Design review of a nanobody against an unannotated Lentimonas protein

A glutamate in a loop near the target's C-terminus met both CDR1 and CDR3 of the starting nanobody, through packing and backbone hydrogen bonds. The target was an unannotated protein from an unclassified Lentimonas. Nothing was measured experimentally; all structures and binding effects were computational predictions.

Target sequence: MNTLKALLLIATALFLGGCASTPKSIAGNYALLSLTGSDATIDEPIIMHVRDTSIAGSGPVNQWQAPIEDDEIGQMITTRRAGPPNMMQFESDLISALEGSEFELDGRGKLTFTKKRKVTAVFQYVDVEPETSASKE

Starting nanobody: EVQLVESGGGLVQPGGSLRLSCTASGMTYRFTIMGWYRQAPGNQRELAATIFSNGTIIYADSVKGRFTISRDKNTVYLQMNSLKPEDTAVYYCHLFILIRSGGQLNYWGQGTQVTVSS

Predicted complex (target, then binder):
Amino acid sequence: MNTLKALLLIATALFLGGCASTPKSIAGNYALLSLTGSDATIDEPIIMHVRDTSIAGSGPVNQWQAPIEDDEIGQMITTRRAGPPNMMQFESDLISALEGSEFELDGRGKLTFTKKRKVTAVFQYVDVEPETSASKE
Amino acid sequence: EVQLVESGGGLVQPGGSLRLSCTASGMTYRFTIMGWYRQAPGNQRELAATIFSNGTIIYADSVKGRFTISRDKNTVYLQMNSLKPEDTAVYYCHLFILIRSGGQLNYWGQGTQVTVSS
Repeated sequence: MNTLKALLLIATALFLGGCASTPKSIAGNYALLSLTGSDATIDEPIIMHVRDTSIAGSGPVNQWQAPIEDDEIGQMITTRRAGPPNMMQFESDLISALEGSEFELDGRGKLTFTKKRKVTAVFQYVDVEPETSASKE
Repeated sequence: EVQLVESGGGLVQPGGSLRLSCTASGMTYRFTIMGWYRQAPGNQRELAATIFSNGTIIYADSVKGRFTISRDKNTVYLQMNSLKPEDTAVYYCHLFILIRSGGQLNYWGQGTQVTVSS
């Protein structure tokens, strides 16, 4: 009894210990640099807000979000506003590029999304300003 | 208040060159994205080029190799070479700031006309 209980505890610990890899944090704010296969025009930057377990963003038409699961973007959830067809297409392409993608952050703040070993989207880390607004000079 | 002052537009023959400049004033923001968008008659405004505070640059595919964006502090420049009739548009200076609370500030110049015609 004692030896079997000790073996089961060791096996349980080894199983749990096998998941000891530290996830990389990519938390921060990112601006879209490129979207593979899209020529659509947009009239302002697309910002993605990344948290430890999720991404969220807005535009060009809808708000969108997804969980981060095992270093992969999960299912994308969006609002259902209608917009101009070219912007809806851009957004559909963006959602498709992110959903189910893997990602990697480089040393210059470039966040690259990949599906099936093909780059689907690239974002650039953006520093944030404090709330203090412009001074009048 | 933030002001954007643009210059450098004009009329040029195909194959010619123009240099646009834009200076942002009335602010102390450190982490800015500056760039140029353009709008041809009957079209939506589209990105031409943008430059981040860290020097990262984006070009629209239609201008790569012909346009060069650069910045010096709060002044952004667009060198436009090998101009084509398709480049005819109003060019708008753009300043973008992301605030810690998640707010986004967009400032636009009044626009400068670029016309490429034989």

That glutamate was Glu129. Numbering ran sequentially along each chain, without an antibody scheme, and all substitutions were in the binder.

Variant 1 combined R30Y, F31E and L98M and was predicted to bind far worse than the start, the first incumbent. It could not be placed reliably. Binder Phe31 had packed against target Asp127, Val128 and Glu129, so a glutamate there may have been repelled, though the other substitutions could also have contributed.

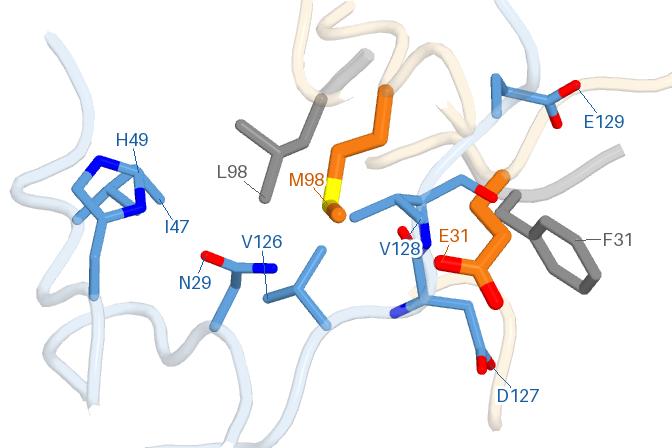
L98M and F31E laid onto the earlier pose near target Val126 to Glu129, with old side chains gray, new ones orange and target residues blue. Dashes in these pictures mark polar contacts in a single prediction; the discussion ignores those that don't recur across predictions.

Variant 2, G26H with R100N, was a poorer predicted binder. Binder Asn100 kept the arginine's packing on target Val128 and backbone pairing with Glu129, and added contacts including a hydrogen bond to the Glu131 backbone. Binder position 26 lost a glancing contact with target Glu137. These contacts did not explain the decline.

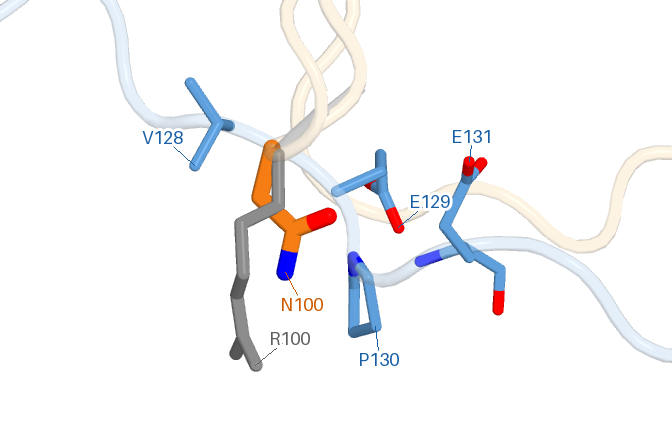
R100N beside target Val128 to Glu131.

With G26D, F52P, R100F and N106V, variant 3 was a far poorer predicted binder and gave no dependable pose. Binder Phe52 had covered target Ala31, Leu33, Gln124 and Val126. Proline could have uncovered that patch or distorted CDR2, but its effect was not isolated.

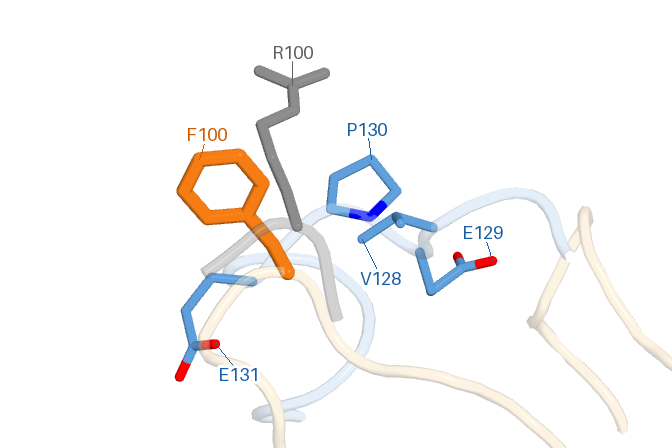
R100F beside target Val128 to Glu131.

Variant 4 carried S53G, I57L, G102L and G103R and was predicted to bind better, becoming the incumbent. In CDR3, Leu102 packed against target His49, which glycine had only grazed. The other three positions made no persistent target contact, and binder Phe52 lost its packing on target Val126. Covering the histidine ring plausibly helped, although changes in loop shape may also have mattered.

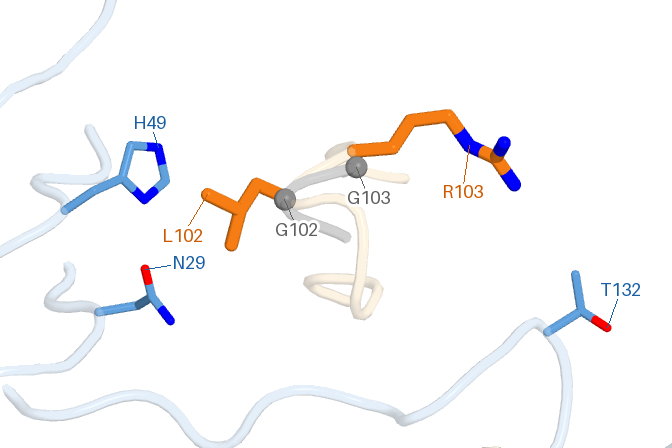
G102L and G103R with target Asn29, His49 and Thr132.

Y29R, R30N, I97V and L98M made variant 5 a far poorer predicted binder than this new incumbent. All four replaced residues had contacted target Glu129, and binder Leu98 had also packed on target Asn29, Val126 and Val128. No trustworthy pose emerged, perhaps because both loops around the glutamate were disturbed together.

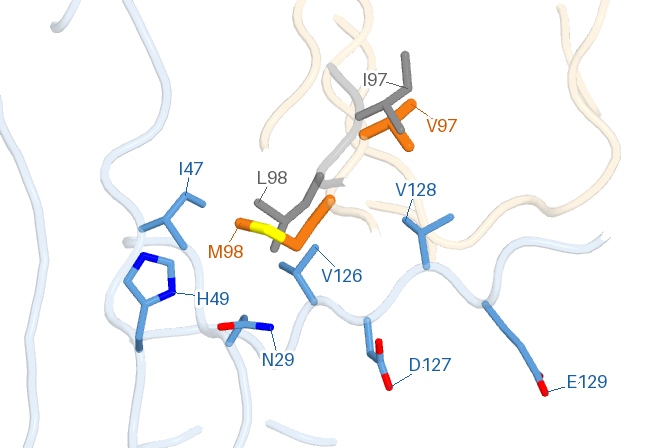
L98M and I97V with target Asn29, Ile47 and Val126 to Glu129.

Variant 6, with Y29L, I99P and R103K, was predicted to bind far worse, and its placement was uncertain. Binder Ile99 had packed on target Glu129 and Glu131, between two CDR3 residues paired with the target backbone. Proline restricts backbone geometry and may have upset that pairing.

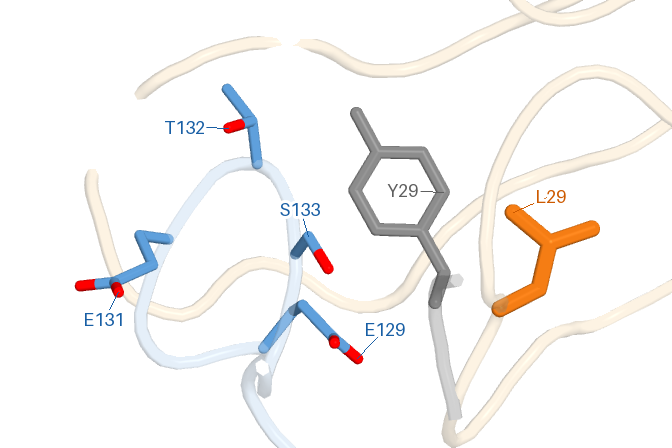
Y29L laid onto the earlier pose near target Glu129 and Ser133.

Variant 7 introduced F31I, R100F and N106S and was a far poorer predicted binder. Binder Ile31 lost the phenylalanine's contacts with target Asp127 and Glu129, while binder Phe100 kept its backbone bond but stopped packing on target Val128. Gains included a hydrogen bond from binder Ser106 to target Glu44 and a salt bridge from binder Arg30 to target Glu129, apparently too little to offset the packing lost here and elsewhere.

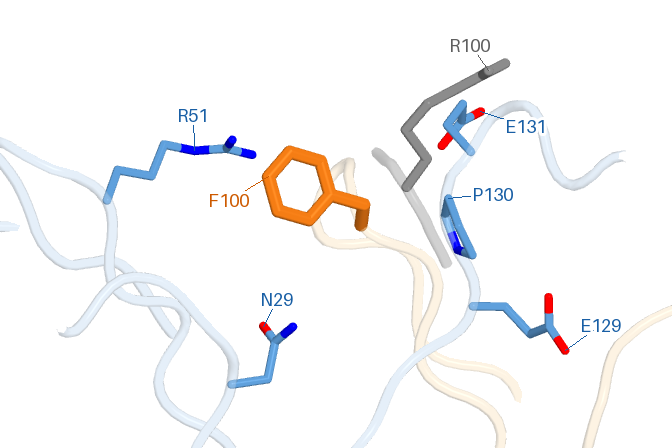
R100F near target Glu129 to Glu131, with the old binder laid onto the new pose.

Pairing Y29I with I99L, variant 8 was predicted to bind better and became the incumbent. Both positions stopped packing on target Glu129, though binder Leu99 still met target Glu131. Binder Arg30 traded its backbone bond to Glu129 for a salt bridge, and binder Thr32 and Ile33 gained packing on target Val126 and Pro45, respectively. Binder Phe31 lost most of its contact, so the mixed changes offered no simple explanation.

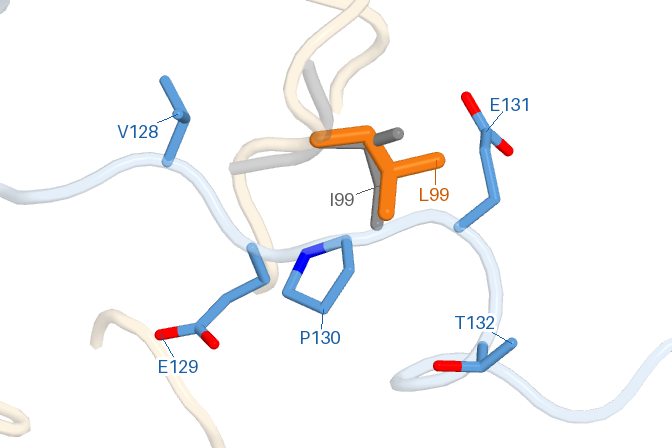
I99L beside target Val128 to Thr132.

Variant 9 comprised R30S, L98F, L99F and Y107L and was predicted to bind far worse, with no reliable pose. Serine could not preserve the salt bridge to target Glu129, and adjacent phenylalanines may have crowded CDR3 where it followed the target backbone.

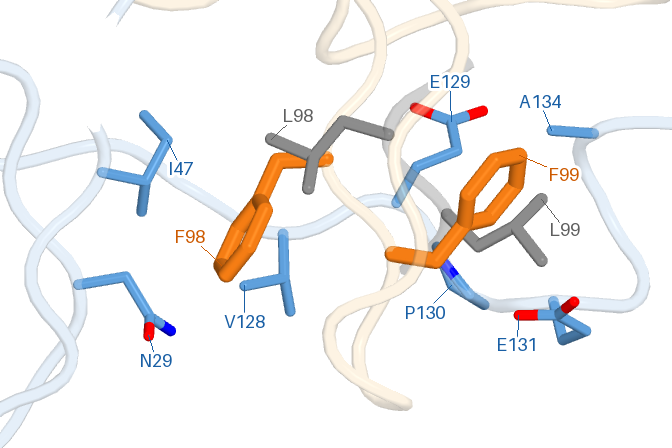
L98F and L99F with target Asn29, Ile47 and Val128 to Glu131.

F31N and L98F left variant 10 a far poorer predicted binder, without a credible placement. Binder Leu98 had fitted against target Asn29 and Val128, where a rigid ring may not have suited. Binder Phe31 only brushed target Glu129 in the incumbent, but its polar replacement could also have been responsible.

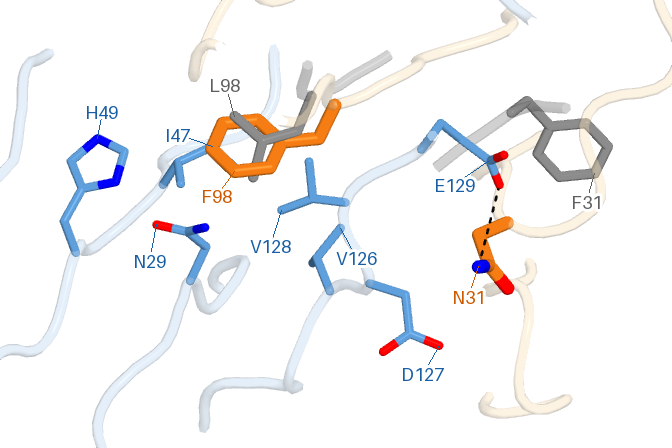
L98F and F31N with target Asn29 and Val126 to Glu129.

Variant 11, bearing G26S, F96Y and S101R, was predicted to bind far worse. Binder Phe96 had rested on target Pro45 and Ile47, a nonpolar surface where a hydroxyl might be costly to bury, and binder Ser101 had hydrogen-bonded to target Glu131. Without a dependable pose, the cause remained open.

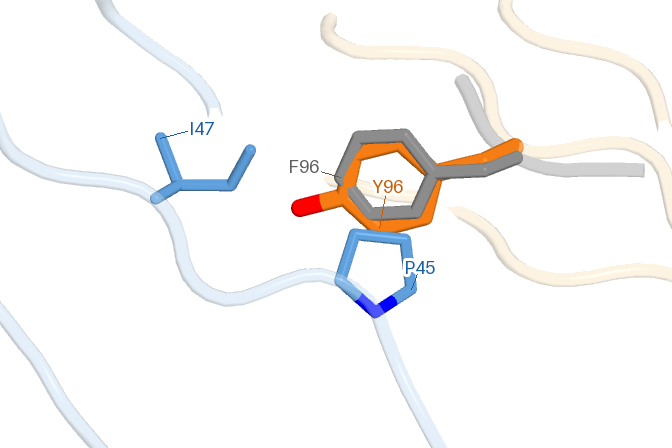
F96Y beside target Pro45 and Ile47.

Variant 12 brought I29K, F52L and the reversion G53S, and was a better predicted binder; all three were carried forward. The pose shifted. Binder Lys29 packed on target Glu129, a plausible charge match, while the smaller Leu52 in CDR2 kept only target Ala31 and Gln124. Binder Arg30 and Phe31 regained their backbone bonds to Glu129, and Phe31 its packing on target Asp127, while the salt bridge and packing gained in variant 8 disappeared. No single substitution could be credited.

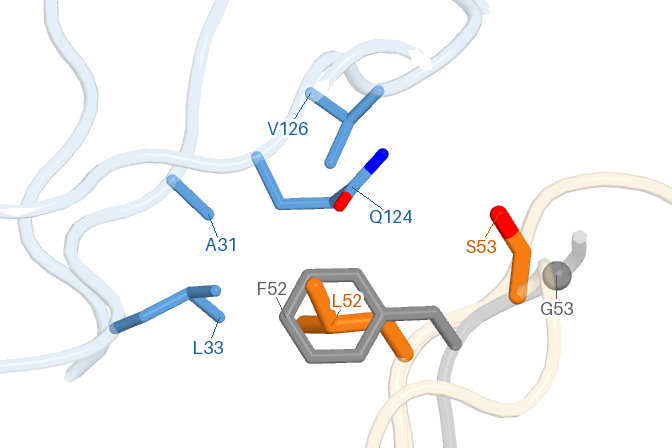
F52L and G53S with target Ala31, Leu33, Gln124 and Val126.

With F31L, L99V and L102R, variant 13 was predicted to bind far worse than that incumbent and could not be positioned with confidence. The smaller side chains may have loosened packing on target Asp127, Glu129 and Glu131, while arginine put a charge where leucine had covered target His49.

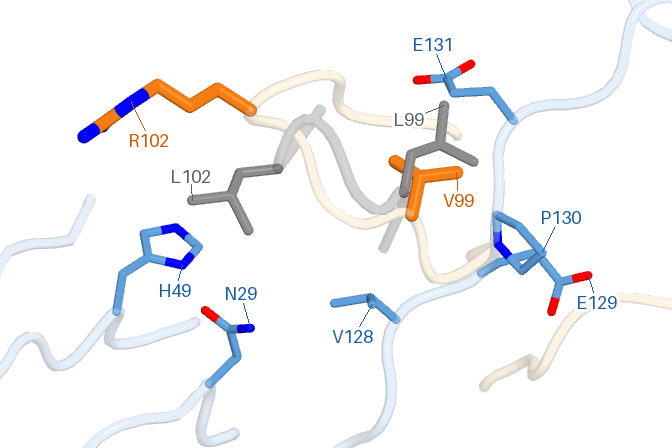
L99V and L102R laid onto the earlier pose near target His49, Glu129 and Glu131.

Variant 14 combined F31Y, S101Y and L102K and was a far poorer predicted binder. Binder Tyr31 kept its backbone bond, but its packing moved from target Glu129 to Pro130. Binder Tyr101 lost the hydrogen bond to target Glu131. Binder Lys102 still met target His49 but lay near target Arg51, suggesting repulsion. Framework packing on target Asp39, Ile42 and Met87 was also lost.

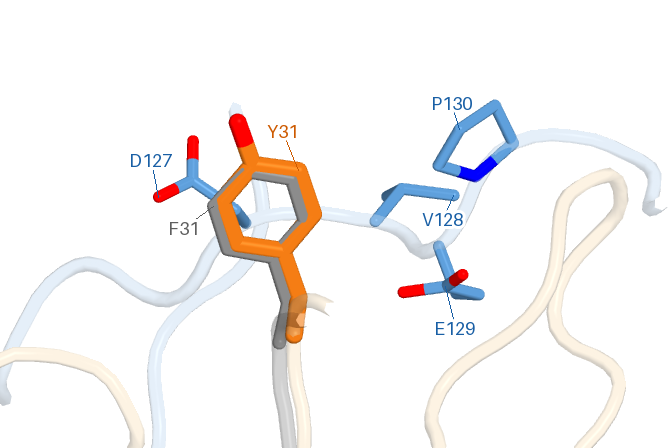
F31Y beside target Asp127 to Pro130.

Variant 15, with F31V, L52H, L98V and N106Q, was predicted to bind far worse. In the binder, Val31 had no lasting target contact and His52 only skimmed its patch. Binder Val98 kept its backbone pairing but exchanged target Asn29 for Ile47, and binder Gln106 retained the bond to target Glu44. Reduced CDR1, CDR2 and framework contact seemed the likelier cause.

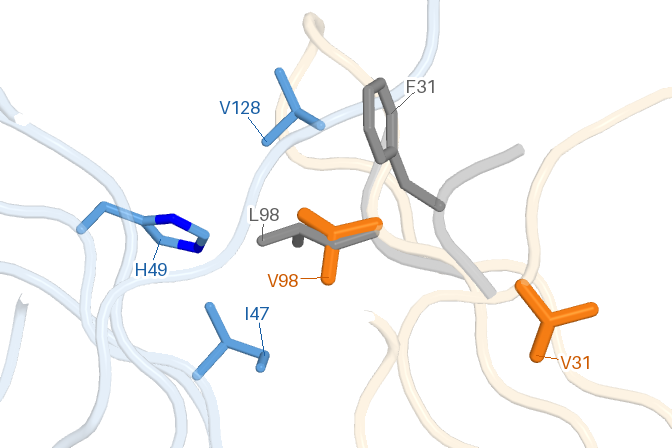
L98V and F31V with target Ile47, His49 and Val128, the old binder laid onto the new pose.

I58L, I97E and Q104L made variant 16 a far poorer predicted binder, with an unresolved pose. Binder Ile58 had packed on target Leu33, and binder Ile97 on target Glu129. Placing one glutamate against another was a plausible penalty, though it was not tested alone.

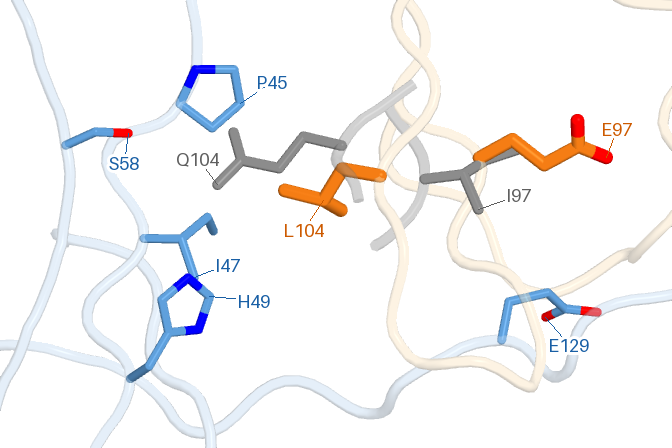
Q104L and I97E laid onto the earlier pose near target Pro45, Ile47, His49 and Glu129.

Variant 12 was the best design overall, a far better predicted binder than the start, with a confidently modelled interface. Its net substitutions were Y29K, F52L, I57L, I99L, G102L and G103R.

Final nanobody: EVQLVESGGGLVQPGGSLRLSCTASGMTKRFTIMGWYRQAPGNQRELAATILSNGTLIYADSVKGRFTISRDKNTVYLQMNSLKPEDTAVYYCHLFILLRSLRQLNYWGQGTQVTVSS

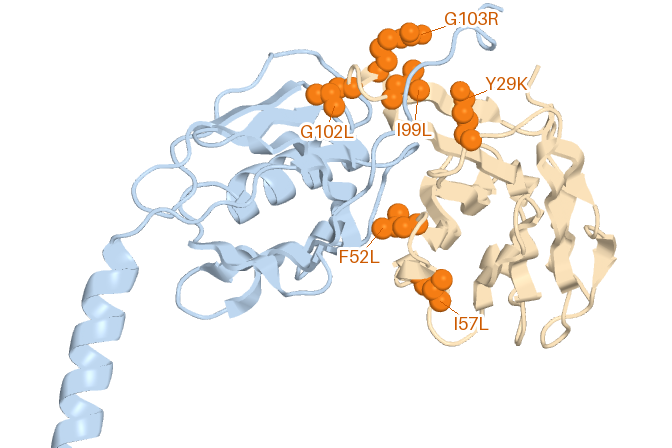
The final complex, with the target pale blue, the binder pale orange and side chains differing from the start as orange spheres.

The predictions favored a binder built around target Glu129, with backbone bonds from binder Arg30, Phe31, Leu98 and Arg100 and packing from Lys29, Ile97 and Leu99. Around this, they favored nonpolar side chains: binder Phe96 on target Pro45 and Ile47, Leu102 on target His49, Leu52 on target Ala31 and Gln124, and Ile58 on target Leu33. The binder's small polar Ser101 and Asn106 bonded to target Glu131 and Glu44, and its framework met target Asp39, Ile42 and Met87.

Because substitutions always came in groups, the cautions remained inferences. The predictions most consistently favored keeping binder Phe31 and Leu98, since every variant replacing either was predicted to bind far worse. They also argued against acidic side chains at binder positions 31 and 97, proline at 52 and 99, bulky residues at 101 and positive charge at 102.